Engineer: The target is a DUF4258 domain-containing protein from Haliscomenobacter sp.

Target sequence: MPKVVISGHAREQMEERGITEEIVFSIIENPQQTIAQGENKLIYQSIWYFEDEGKDFLVRVFVNIVKIPNLVITVYLTSKVEKYWRNEN

Starting nanobody, numbered sequentially along the chain: QVQLVESGGGLVQPGGSLRLSCAASGFAFSSHIMSWVRQAPGEGFEWVSSISQDGTTDDGDSAKGRFTTSRDDAKNTLYLQMSNLQPEDTGVYYCATEKQFGFIYFIDSWGQGTQVTVSS

Analyst: All structures and binding effects here are computed estimates that experiments would have to confirm.

Engineer: Does I107→G, in the binder's CDR3, enhance binding?

Analyst: No, predicted binding is greatly diminished. I107 forms a backbone hydrogen bond with target V4 and rests against V5 and P69. With glycine, no reliable pose emerges, probably because it removes that hydrophobic contact and loosens the paired backbone. The starting design remains the reference, our best so far.

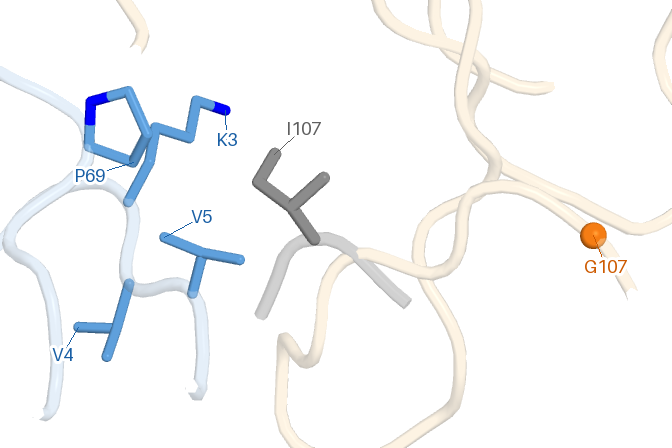
I107→G overlaid on the earlier pose near target V4, V5 and P69, with the old side chain gray, the new orange and target residues blue. Each close-up shows one of several predicted models, with close polar atoms joined by dashes; the text goes by what most predictions agree on, which may be fewer bonds.

Engineer: Would you expect S50→R + F103→H to destabilise the complex?

Analyst: Yes, it is likely destabilised. S50, in CDR2, hydrogen-bonds to target K3, while F103, in CDR3, lies against target E29 and bonds to it through the backbone. The pose changes and neither replacement keeps a steady contact, so the blame cannot be divided.

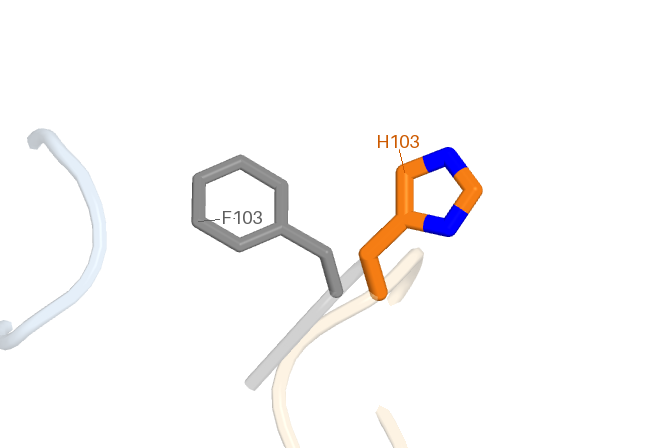
F103→H, with the old binder overlaid on the new pose.

Engineer: Which way does affinity move with F103→T alone?

Analyst: Predicted affinity stays about where it is. Threonine keeps the backbone bond to target E29 and trades the ring's packing for another hydrogen bond, apparently an even exchange. The reference keeps F103.

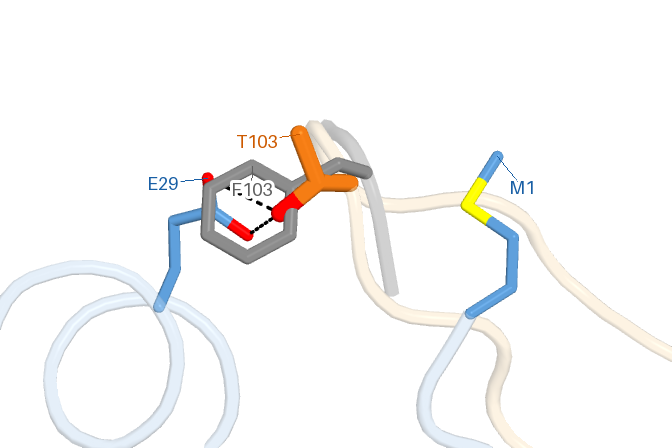
F103→T beside target M1 and E29.

Engineer: Is binding enhanced by F101→I, also in CDR3?

Analyst: No, it is predicted to weaken. The ring spans E22, F25 and S26 on a target helix, whereas isoleucine reaches only F25. Binder I107 also loses its contact with target V5. A broad, flat side chain seems to cover this helix better.

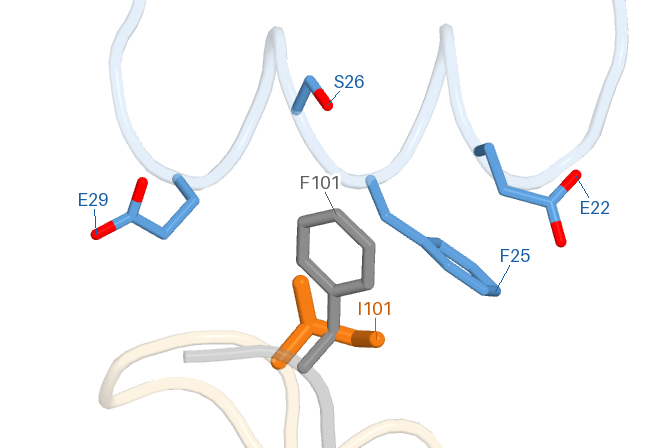
F101→I near target E22, F25, S26 and E29.

Engineer: Would F101→Y + D108→T destabilise the complex?

Analyst: No, it is likely stabilised, and this becomes the reference. Y101 lies against target F25, S26 and E29. D108, in CDR3, sits close to the similarly charged target E21, while neutral T108 just grazes R11 and F25. Relieving that repulsion may help, but the edits' shares are unknown.

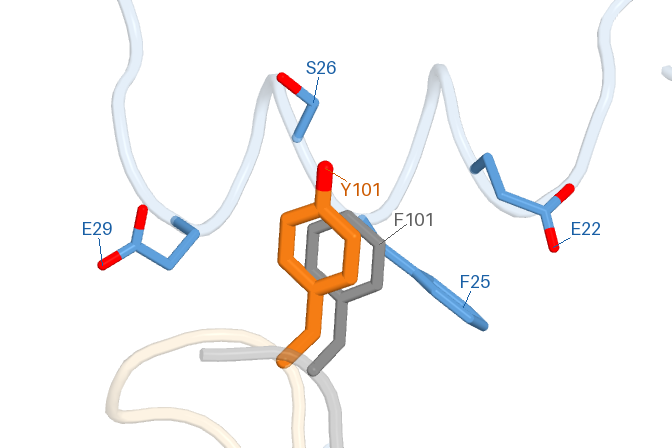
F101→Y near target E22, F25, S26 and E29.

Engineer: Where does G102→D, the next CDR3 position after Y101, take affinity?

Analyst: Sharply downward, in the prediction. Glycine only brushes target E29. Aspartate gains a backbone bond to it, as does binder F103, but brings two negative charges together, and Y101 loses target S26. Repulsion may contribute, as may losing glycine's freedom to bend the loop.

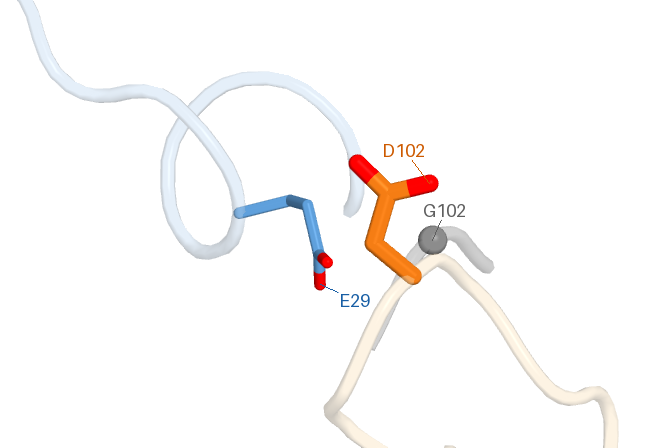
G102→D beside target E29.

Engineer: Does E98→W, earlier in CDR3, enhance binding?

Analyst: No, computed binding falls steeply. E98 lies against target K3 and forms a salt bridge with it. Tryptophan is bulky and cannot pair with that charge, which may be why no dependable pose is found.

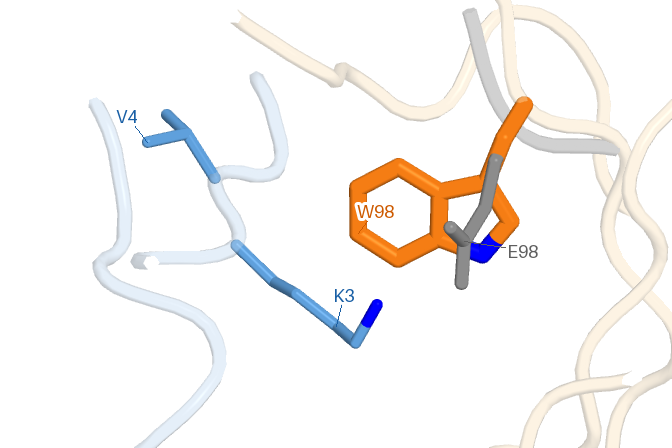
E98→W overlaid on the earlier pose near target K3 and V4.

Engineer: Would you expect E98→D + Y101→L to destabilise the complex?

Analyst: Yes, it is likely much less stable, again without a convincing pose. Aspartate keeps the charge but may be too short for target K3, and leucine lacks the ring that covers target F25, S26 and E29. Either could be responsible.

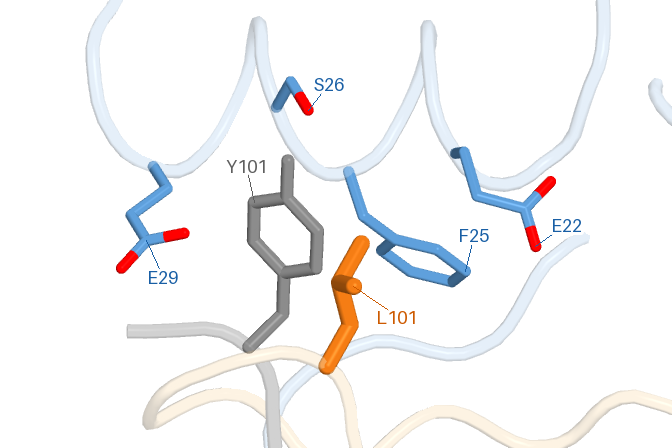
Y101→L near target E22, F25, S26 and E29.

Engineer: Which direction does affinity move with Y101→L + G102→A?

Analyst: Far downward, by the prediction. L101 retains target F25 and E29 but loses S26. A102 and F103 gain backbone bonds to E29, and binder Y105 gains contact with target K3, so the contacts do not explain so large a drop. Losing the ring or the flexible glycine could matter.

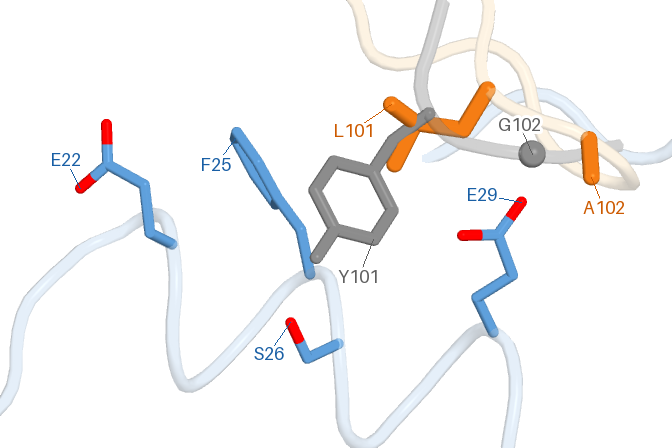
Y101→L + G102→A near target E22, F25, S26 and E29.

Engineer: Is binding enhanced by F106→L, in CDR3?

Analyst: Yes, it is predicted to strengthen, making this the reference. Phenylalanine touches target V4, F25 and I28, while leucine settles against V5, I6, E21 and F25. Binder K99 regains a salt bridge to E21, and Y101 leaves S26 and E29 to contact and hydrogen-bond with E21. The smaller side chain seems to let the loop seat differently between the target's strand and helix.

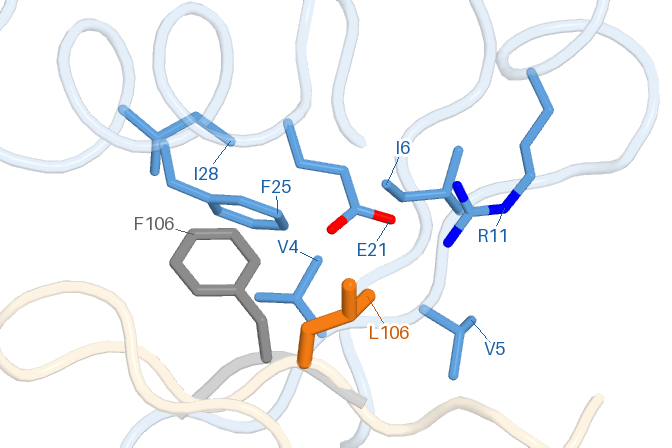
F106→L among target V4, V5, I6, E21, F25 and I28.

Engineer: Would F103→T destabilise this version of the complex?

Analyst: No, it is likely stabilised, and the edit is carried forward. Threonine keeps the backbone bond to target E29 and adds a second hydrogen bond, this time also preserving the packing. Its hydroxyl suits a carboxylate, but the benefit appears to depend on the surrounding loop, since the same edit made little difference earlier.

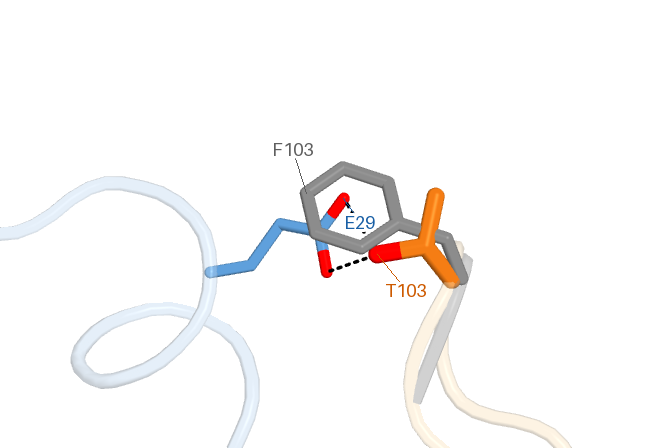
F103→T beside target E29.

Engineer: Which way does affinity go with Y101→M + G102→P?

Analyst: The modelled affinity drops a long way. M101 touches target F25 and E29, giving up tyrosine's contacts with E21 and E22, and P102 presses against E29. Three more polar links disappear: binder S50 to K3, K99 to E21, and one from T103 to E29. Rigid proline may distort the loop, though its effect is not separated from methionine's.

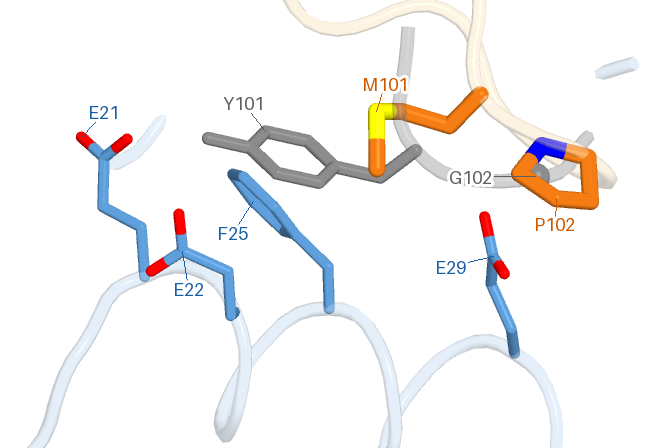
Y101→M + G102→P near target E21, E22, F25 and E29.

Engineer: Does Y105→Q, in CDR3, enhance binding?

Analyst: No, predicted binding is essentially unaltered. Both residues touch target M1 and pair their backbone with P2 and V4, which suggests the main chain matters most here. Binder Q100 gains target M1 and T108 bonds to R11, while E98 loses packing with K3 and I104 with E29. The reference keeps Y105.

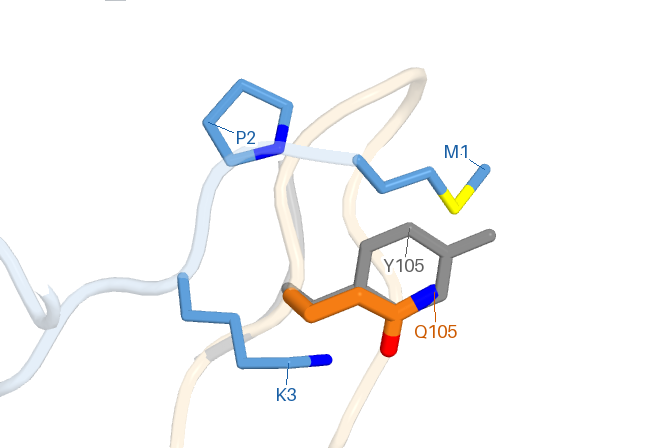
Y105→Q near target M1, P2 and K3.

Engineer: Would you expect G102→A + I104→L to destabilise the complex?

Analyst: Yes, likely by a large margin. Like glycine, A102 hardly meets target E29. At CDR3 position 104, leucine keeps target F25, I28 and E29, swaps V4 for P2 and adds a backbone bond to E29. Binder T103 loses packing with E29, and L106 with E21. Every variant replacing G102 fares badly, which casts suspicion on alanine without clearing leucine.

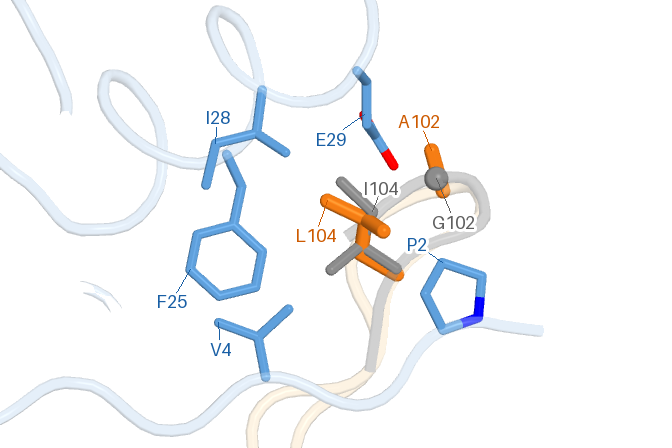
G102→A + I104→L near target P2, V4, F25, I28 and E29.

Engineer: Where does affinity move with S50→R alone?

Analyst: Steeply downward, as computed, and no trustworthy pose remains. A small hydroxyl that bonds to target K3 gives way to a long, positive side chain, which probably crowds and repels the lysine.

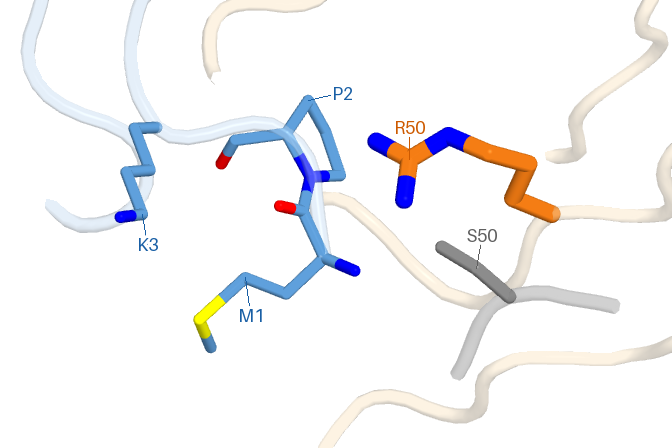
S50→R near target M1, P2 and K3.

Engineer: Is binding enhanced by I104→Y + Y105→Q?

Analyst: Yes, it is predicted to improve, and both edits join the reference. Y104 keeps isoleucine's contacts with target V4, F25, I28 and E29 and extends to P2. Q105 preserves the backbone pairing, and binder Q100 gains target M1. Since Y105→Q alone changes little on the same reference, the gain probably comes from tyrosine covering more of this largely hydrophobic patch.

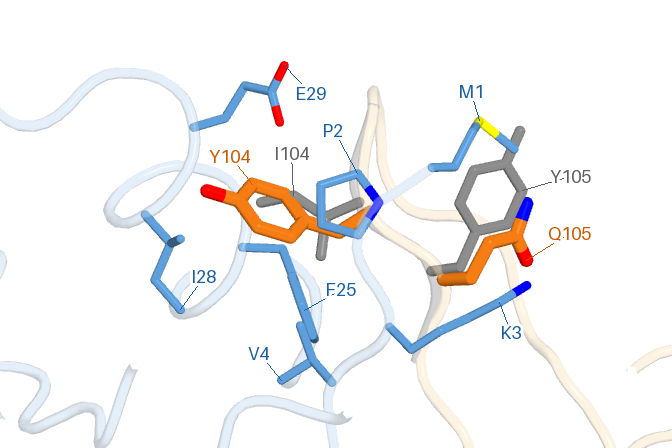
I104→Y + Y105→Q near target M1, P2, V4, F25, I28 and E29.

Engineer: Would Y101→F + Y104→I destabilise the complex?

Analyst: Yes, it is likely destabilised, so both tyrosines stay. F101 still lies against target E21, E22 and F25, but has no hydroxyl to bond with E21, and I104 no longer reaches target P2. Both losses plausibly contribute.

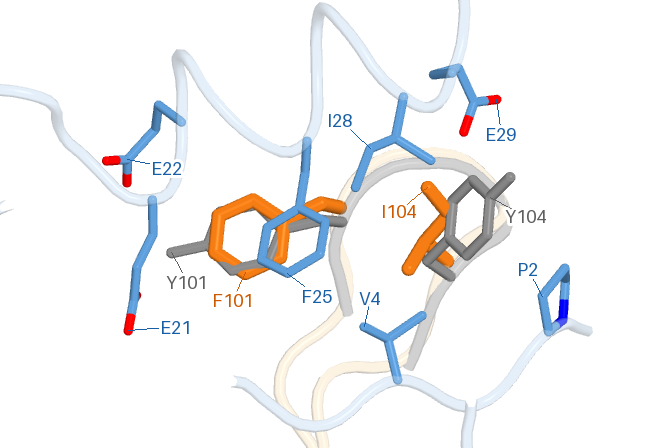
Y101→F + Y104→I near target P2, V4, E21, E22, F25, I28 and E29.

Engineer: Which design comes out best overall?

Analyst: The one carrying F101→Y + F103→T + I104→Y + Y105→Q + F106→L + D108→T. It has a confidently modelled interface and is predicted to bind far better than the start.

Its sequence: QVQLVESGGGLVQPGGSLRLSCAASGFAFSSHIMSWVRQAPGEGFEWVSSISQDGTTDDGDSAKGRFTTSRDDAKNTLYLQMSNLQPEDTGVYYCATEKQYGTYQLITSWGQGTQVTVSS

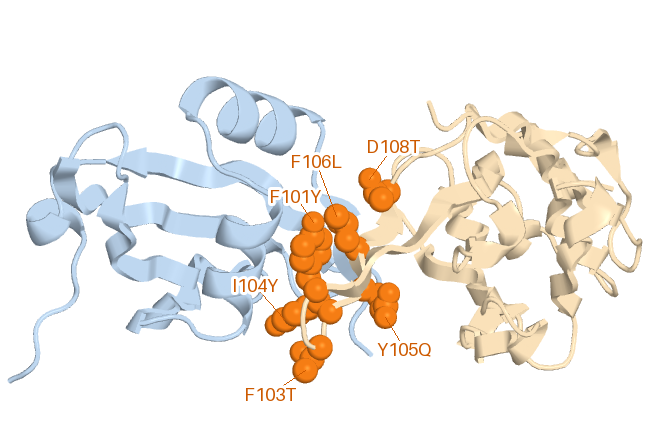
The final complex, with the target pale blue, the binder pale orange and side chains that differ from the start as orange spheres.

Engineer: So what does this target want from a binder?

Analyst: The predictions favor a CDR3 that pairs with the target's N-terminal segment and covers the neighbouring helix. Binder positions 105 and 107 supply backbone bonds to target P2 and V4. Position 105 accepts tyrosine or glutamine, while 107 does far better as isoleucine than glycine. Tyrosines at 101 and 104, with leucine at 106, surround target F25.

The target's charges favor complementary partners: binder E98 and S50 for K3, K99 and Y101 for E21, T103 for E29, and neutral T108, which bonds to R11. The framework, unedited throughout, adds E43 against target K67, W47 against K3 and I68, F45 against P69, and W110 against V5.

The predictions argue against bulky or positive residues facing K3, acidic ones beside E21 or E29, losing the ring at 101, and replacing G102, although several of those changes appear only in combination.